Interviewer: A lone tyrosine sits on a strand at this site, among nonpolar side chains and acidic loops. It belongs to the target, 2-amino-4-hydroxy-6-hydroxymethyldihydropteridine pyrophosphokinase from Flavobacteriales.

The target sequence is: MTATHEYYVALGSNMGDREEHLRWAVNYLNQSGTVTARSHRYGNPPMGFDSSEAFENAVVVWRTSLAPEEALSYVLEGERMRGRPRRADGAPYEDRPIDIDLLTWSGKNWESDSLSLPHPRMNERAFVLVPLADVLGDQSVIPEELNTDELIDLGSL

The starting 64-residue minibinder is: MSKKGSKKEREREREKKARERHIKKLEKRLEELIKEGKDPELAAIVFGLLIQAIRAYEKDFINQ

Predicted complex (target, then binder):
Amino acid sequence: MTATHEYYVALGSNMGDREEHLRWAVNYLNQSGTVTARSHRYGNPPMGFDSSEAFENAVVVWRTSLAPEEALSYVLEGERMRGRPRRADGAPYEDRPIDIDLLTWSGKNWESDSLSLPHPRMNERAFVLVPLADVLGDQSVIPEELNTDELIDLGSL
Amino acid sequence: MSKKGSKKEREREREKKARERHIKKLEKRLEELIKEGKDPELAAIVFGLLIQAIRAYEKDFINQ
């Protein structure tokens, strides 16, 4: 019996056709497993019509036979295929068409030099927690003090 | 730096209390999920979030 792993995965895009990049990432994850659930897409609407700061984020549930370090390698390769040049983090100043971040692993902990699950910063990011709450069906995971007002539901992924 | 009562110190204390409230909210939610017993996968995710929130809180405000 092949072990099955389940990851909650954050997807983000802040350039180009953001929705297309998110959908590409879903198809990419489906090549090595199955995306079993998807949040809606959430974005920051342009203020004063400055769309250079716009982004879209979603969270998906991905079941795969890939264990944590293999899953990390797989998602990093996906980012590399869409991004030029290659960067590992999702910092805005080193933008890529798609960010794919592992958030949790089958309700378990994983710690290594390259990967910590649950993701160490997920509790700090509205653009992670809002779509995560959506896919979980549980809004209580969002801290009351976290500002979510600028995240708009942009429809289904 | 000895900037007592500064804007930075007040912001840090606010952040610390917000983190404490979030931890308590996750604890309460986890207790409800365990009591209901209907959604062990959600409970496991909430537990992971809780543990991560506690670790981050300790790193940022306790173990300095």

How does the pair fit together?

Designer: Binder helix 1 runs along the target's stretch from Asp138 to Glu145, while helix 2 lies against that tyrosine, Tyr8, and its neighbors. Every structure here is computed, so each effect on binding is a prediction rather than a measurement.

Interviewer: Does the binder with p.Leu42Asn and p.Leu49Asn hold the target more tightly than the starting baseline?

Designer: No, far less tightly, by prediction. On helix 2, Leu42 rests against target Leu136 and Asp138, and Leu49 against target Met122, Leu132 and Val141. The variant has no reliable pose. Polar amides probably suit these greasy surfaces poorly, though either mutation could be responsible.

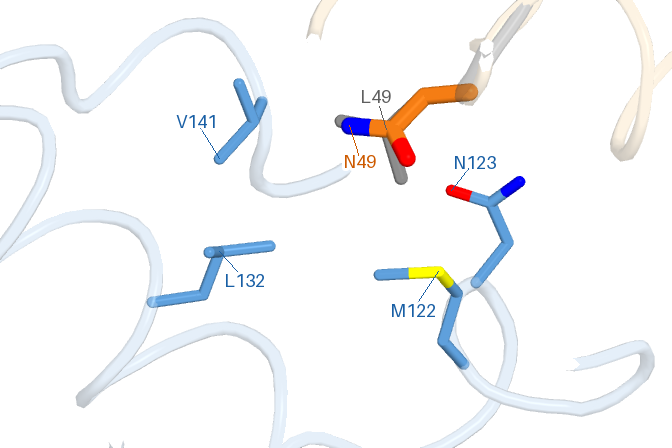
Mutation p.Leu49Asn is overlaid on the earlier pose near Met122, Leu132 and Val141, with the old side chain gray, the new orange and target residues blue. Only one of the repeated predictions is pictured each time, with dashes for its possible hydrogen bonds; the text counts only contacts that most of the models share.

Interviewer: Rate p.Leu49Tyr with p.Ala53His as positive, negative or null for affinity.

Designer: Strongly negative, most likely. No convincing complex emerges. Tyrosine may overfill Leu49's space, or histidine may crowd target Asn123, which Ala53 only grazes.

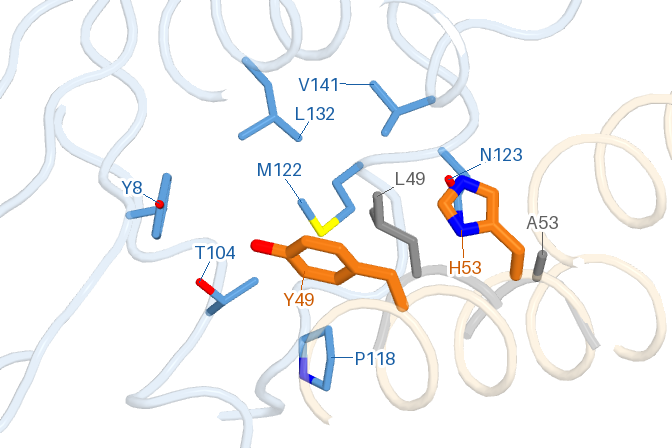
Mutations p.Leu49Tyr and p.Ala53His are overlaid on the earlier pose near target Met122, Asn123 and Val141.

Interviewer: Is binding better with p.His22Phe, p.Arg29Gln, p.Ala44Val and p.Ala53Gly?

Designer: No, it is predicted to be much worse, and the placement becomes uncertain. On helix 1, His22 hydrogen-bonds to the backbone of target Val141, and Arg29 forms a salt bridge with target Asp138. Phenylalanine cannot make that bond, and glutamine lacks the charge. Both alanines are marginal contacts, but none of the four mutations is isolated.

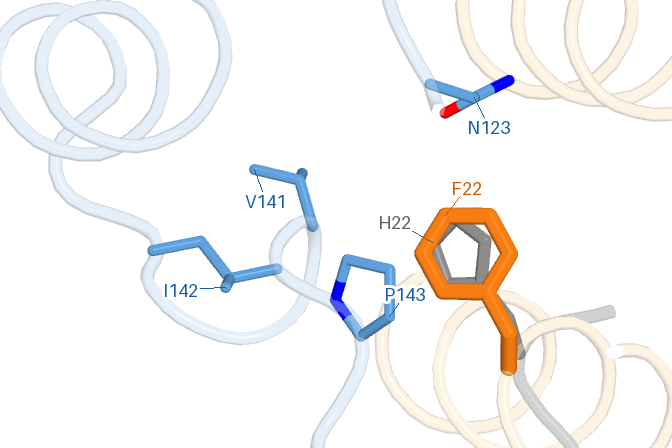
Mutation p.His22Phe is overlaid on the earlier pose near target Val141 and Pro143.

Interviewer: Do p.Val46Gln and p.Leu49Phe reduce binding?

Designer: Yes, sharply, in the prediction. Val46 only brushes target Val141, whereas Leu49 packs against it, and the variant finds no dependable fit. Polar and aromatic replacements alike have fared badly at 49, suggesting a need for leucine's shape, although each comes with another mutation.

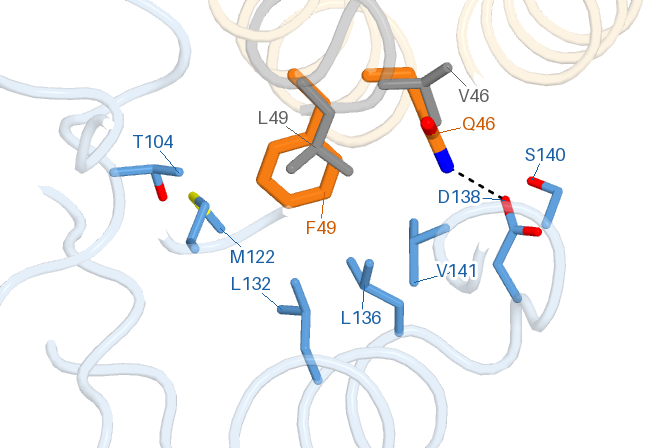
Mutations p.Leu49Phe and p.Val46Gln appear near target Met122, Leu132 and Val141.

Interviewer: Pick the word for binding with p.Gly48Ile: stronger or weaker?

Designer: Stronger, by a large predicted margin, so this becomes the baseline. Gly48 on helix 2 hardly reaches target Pro118, while isoleucine packs against it. It plausibly fills a gap, and replacing flexible glycine may also steady the helix. Binder Gln52 gains a hydrogen bond to the backbone of target His119, and binder Arg21 switches its salt bridge from target Glu145 to Glu144.

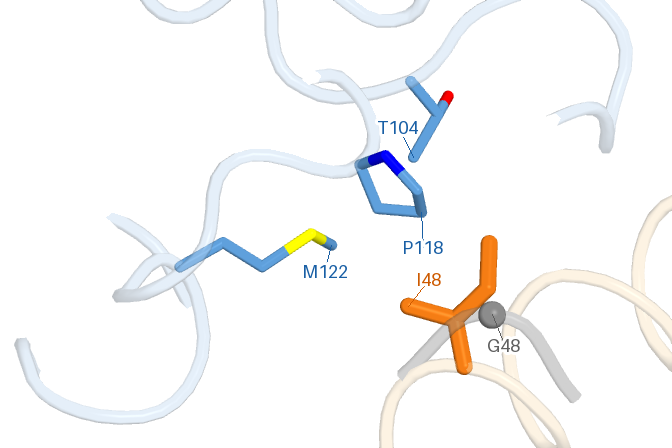
Mutation p.Gly48Ile appears near target Thr104, Pro118 and Met122.

Interviewer: What's the likely effect of p.Ala18Val, p.Arg19Pro, p.Arg29Trp and p.Ile45Val?

Designer: Likely a large loss in binding, with no trustworthy pose. Ala18 touches target Glu145, and the arginines pair with target Glu145 and Asp138. Both charges go, proline may disrupt helix 1, and valine shortens the side chain lying on target Tyr8, Thr104 and Leu136. Any of these could matter.

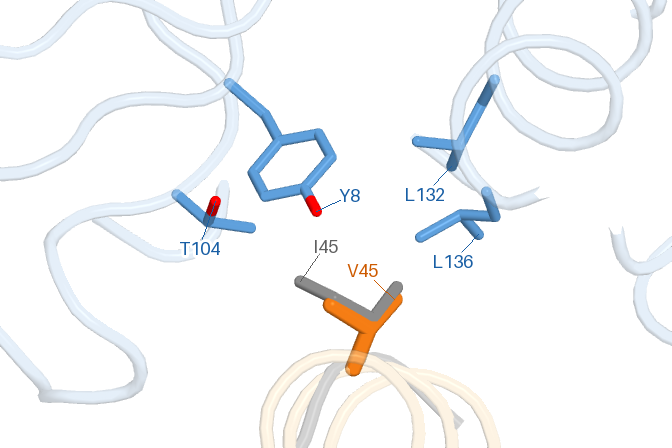
Mutation p.Ile45Val is overlaid on the earlier pose near target Tyr8, Thr104 and Leu136.

Interviewer: Does the variant with p.Leu42Lys and p.Ile51Thr bind more tightly than the baseline?

Designer: Yes, more tightly as modeled, and both mutations carry forward. Lysine keeps leucine's packing on target Leu136 and adds a hydrogen bond to its backbone. A long carbon stem with a charged tip seems suited to this border between nonpolar and acidic surface. Position 51 has no lasting target contact either way, but its contribution cannot be excluded.

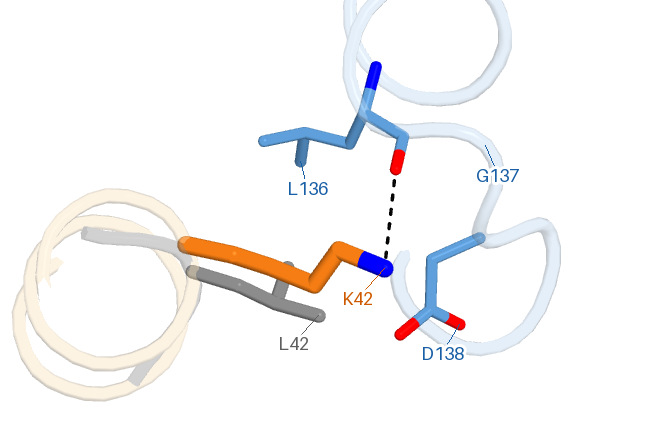
Mutation p.Leu42Lys appears near target Leu136, Gly137 and Asp138.

Interviewer: Is p.Gln52Met positive, negative or null?

Designer: Null, most likely, so the baseline stands. Gln52 on helix 2 hydrogen-bonds to the target backbone at His119 and Asn123. Methionine instead packs on target Pro120, Met122 and Asn123, while binder Leu49 loses touch with the latter two. The gains and losses apparently cancel.

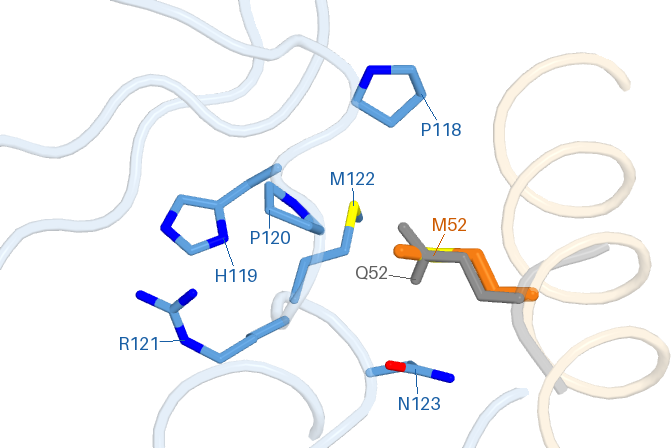
Mutation p.Gln52Met appears near target His119, Pro120, Met122 and Asn123.

Interviewer: Does the binder do better with p.Glu15Thr, p.Ala18Arg, p.Lys25Thr and p.Arg29His?

Designer: No, predicted binding is worse. Thr15 removes a negative charge near target Glu145, but Arg18 scarcely meets that residue, and Thr25 gives up lysine's packing on target Ser140. His29 hydrogen-bonds to target Asp138, whose salt bridge passes to binder Lys42. Looser contact along helix 1 may explain the loss.

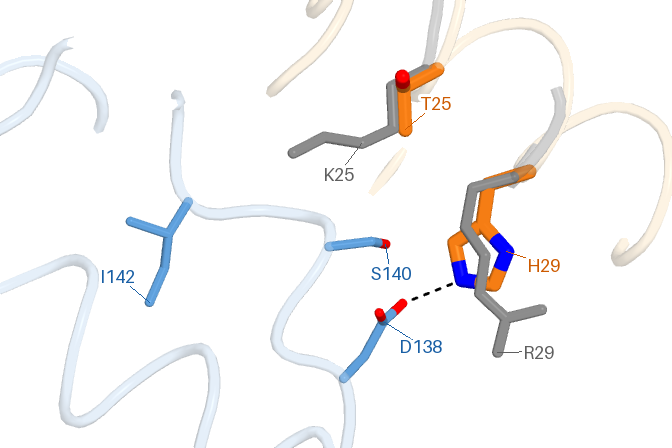
Mutations p.Arg29His and p.Lys25Thr appear near target Asp138 and Ser140.

Interviewer: Do p.Glu15Asn, p.Glu41Lys, p.Ile48Trp and p.Gln52Leu reduce binding?

Designer: Yes, the predicted drop is large. Asn15 only skims target Glu145. Lys41 turns repulsion from target Glu6 into a salt bridge, but approaches target Arg63, another positive charge. Trp48 keeps target Pro118 while trading Thr104 for Asn109, and Leu52 swaps hydrogen bonds for packing. Methionine makes a similar swap harmlessly, so I suspect 41 or 48.

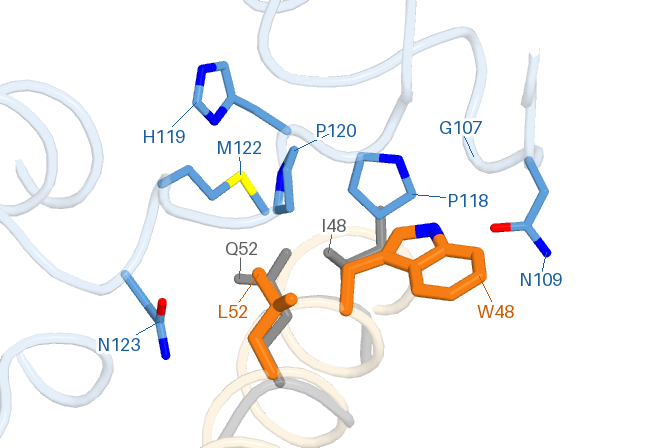
Mutations p.Gln52Leu and p.Ile48Trp appear near target Asn109, Pro118 and Asn123.

Interviewer: Stronger or weaker with p.His22Tyr?

Designer: Neither; the prediction is about equal, so His22 stays. Tyrosine keeps the hydrogen bond to target Val141's backbone and the packing on Val141, Ile142 and Pro143. Either polar ring appears to serve.

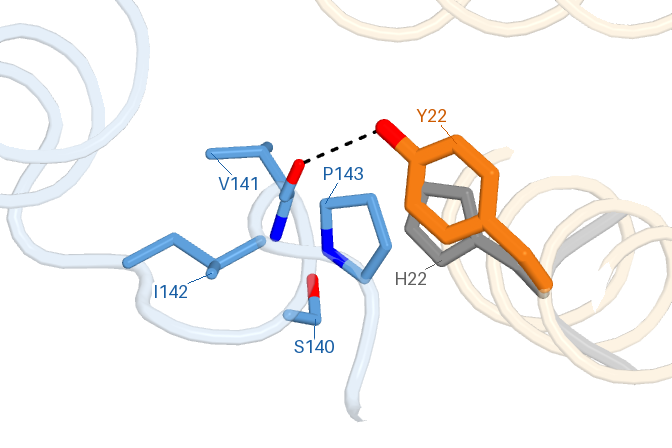
Mutation p.His22Tyr appears near target Val141, Ile142 and Pro143.

Interviewer: What's the likely effect of p.Arg19Ile, p.Arg21Phe, p.Glu41Met and p.Ile48Thr?

Designer: Likely no real change, and none is kept. The salt bridges to target Glu145 and Glu144 disappear, though Phe21 packs on Glu144. Met41 removes the repulsion from target Glu6 and reaches target Ser106 and Gly107. Thr48, branched like isoleucine, still covers target Pro118. Those bridges may be dispensable, or gains may mask their loss.

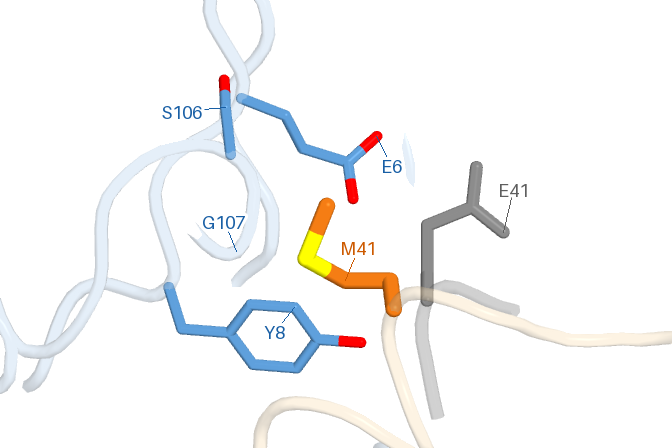
Mutation p.Glu41Met appears near target Glu6, Ser106 and Gly107.

Interviewer: Does the p.Ile45Ser variant bind more tightly than the baseline?

Designer: No, it is expected to bind far less tightly. Ile45 nestles among target Tyr8, Thr104, Leu132 and Leu136, and with serine the complex has no credible arrangement. A small polar group presumably leaves this largely hydrophobic patch unfilled. This mutation comes alone, so the loss traces directly to 45.

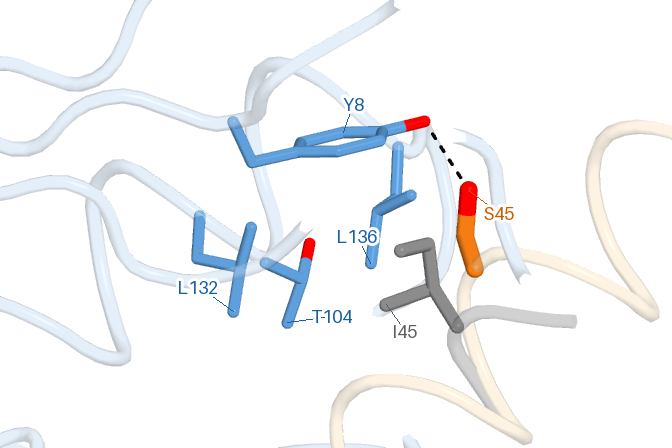
Mutation p.Ile45Ser appears near target Tyr8, Thr104, Leu132 and Leu136.

Interviewer: How do you rate p.Lys25Arg: positive, negative or null?

Designer: Most likely null. Arginine retains lysine's packing on target Ser140, adding hydrogen bonds to the backbone of Ser140 and Ile142 and a salt bridge with target Glu144. Those extras bring no clear benefit, perhaps because water competes well for the same groups.

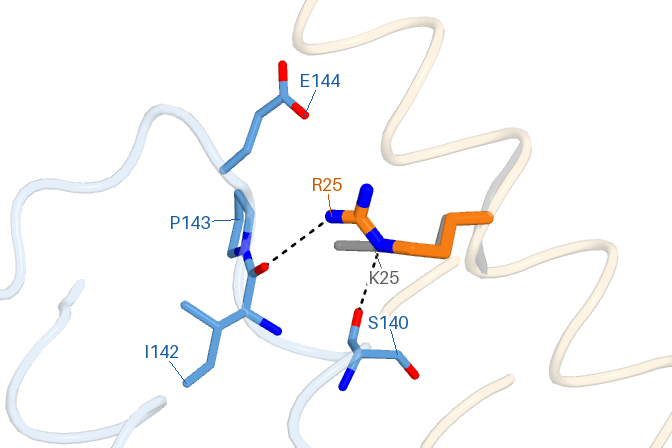
Mutation p.Lys25Arg appears near target Ser140, Ile142 and Glu144.

Interviewer: Is binding better with p.Lys25Arg and p.Ala44Ser together?

Designer: No, about the same by prediction, leaving the baseline unchanged. Arg25 again meets target Ser140 and Glu144, now without the backbone bonds. Ser44, like alanine, just grazes target Gly107.

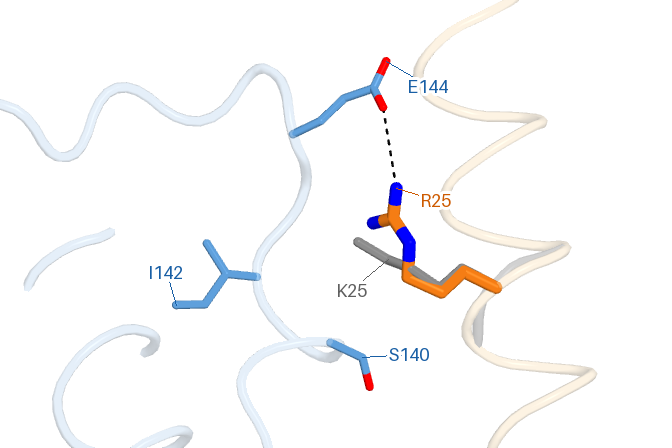
Mutation p.Lys25Arg appears near target Ser140 and Glu144.

Interviewer: Do p.Lys17Glu, p.His22Tyr, p.Lys25Arg and p.Glu41Ser reduce binding?

Designer: No, they increase predicted binding, and all four join the baseline. Ser41 replaces a glutamate uncomfortably close to target Glu6 and hydrogen-bonds to both Glu6 and Tyr8. Tyr22 and Arg25 bond to the target backbone from Ser140 to Ile142, while position 17 stays out of steady contact. Since Tyr22 and Arg25 are each neutral alone, serine is a plausible contributor, but this round cannot prove it.

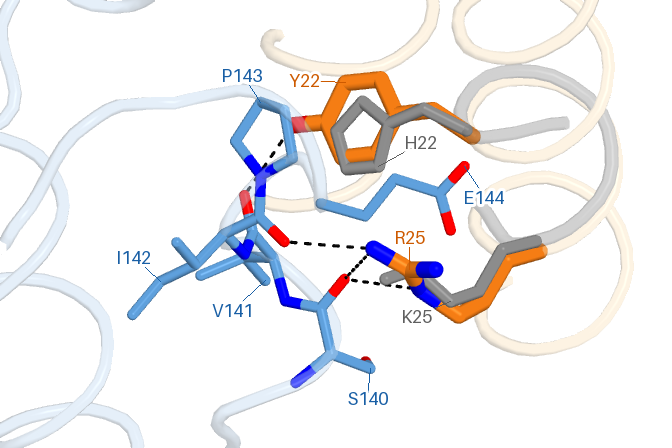
Mutations p.His22Tyr and p.Lys25Arg appear near target Ser140, Val141 and Ile142.

Interviewer: Which word fits p.Leu26Tyr with p.Ser41Arg, stronger or weaker?

Designer: Weaker, and greatly so in the prediction. On helix 1, Leu26 packs on target Val141. Tyr26 also bonds to that residue's backbone, and binder Tyr22 loses its hold there. Arg41 trades serine's hydrogen bonds for a salt bridge with target Glu6 but, like Lys41, nears target Arg63. Crowding, repulsion or both could be at work.

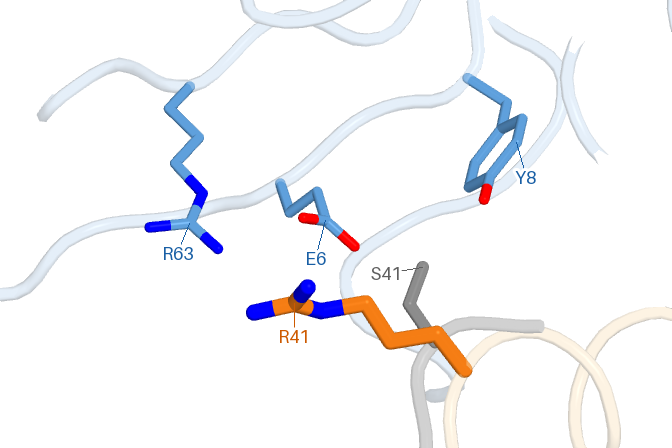
Mutation p.Ser41Arg appears near target Glu6, Tyr8 and Arg63.

Interviewer: Which design comes out best overall?

Designer: The one carrying p.Lys17Glu, p.His22Tyr, p.Lys25Arg, p.Glu41Ser, p.Leu42Lys, p.Gly48Ile and p.Ile51Thr. It has a confidently modeled interface and is predicted to bind far better than the start.

Its sequence is: MSKKGSKKEREREREKEARERYIKRLEKRLEELIKEGKDPSKAAIVFILLTQAIRAYEKDFINQ

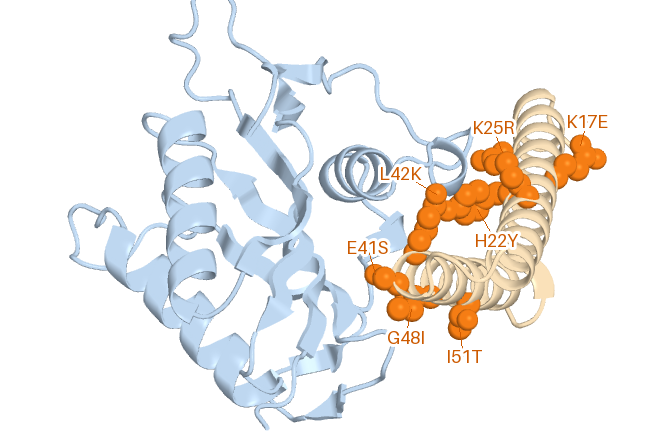
The final complex shows the target in pale blue and the binder in pale orange, with side chains that differ from the start as orange spheres.

Interviewer: What does this target want from a binder?

Designer: The predictions favor an aliphatic core on helix 2: Ile45 against target Tyr8 and its neighbors, Leu49 against target Val141, and a branched side chain at 48 over target Pro118. Around it, they favor small, uncharged serine at 41 and lysine at 42, reaching target Leu136 and Asp138. Position 52 accepts glutamine or methionine.

On helix 1, they favor a hydrogen-bonding ring at 22, lysine or arginine at 25, Leu26 beside target Val141, and Arg29 facing target Asp138.

They argue most clearly against serine at 45 and glycine at 48. Less certainly, because other mutations come along, they discourage replacing Leu49, placing bulky rings at 26 or 48, and putting a positive charge at 41.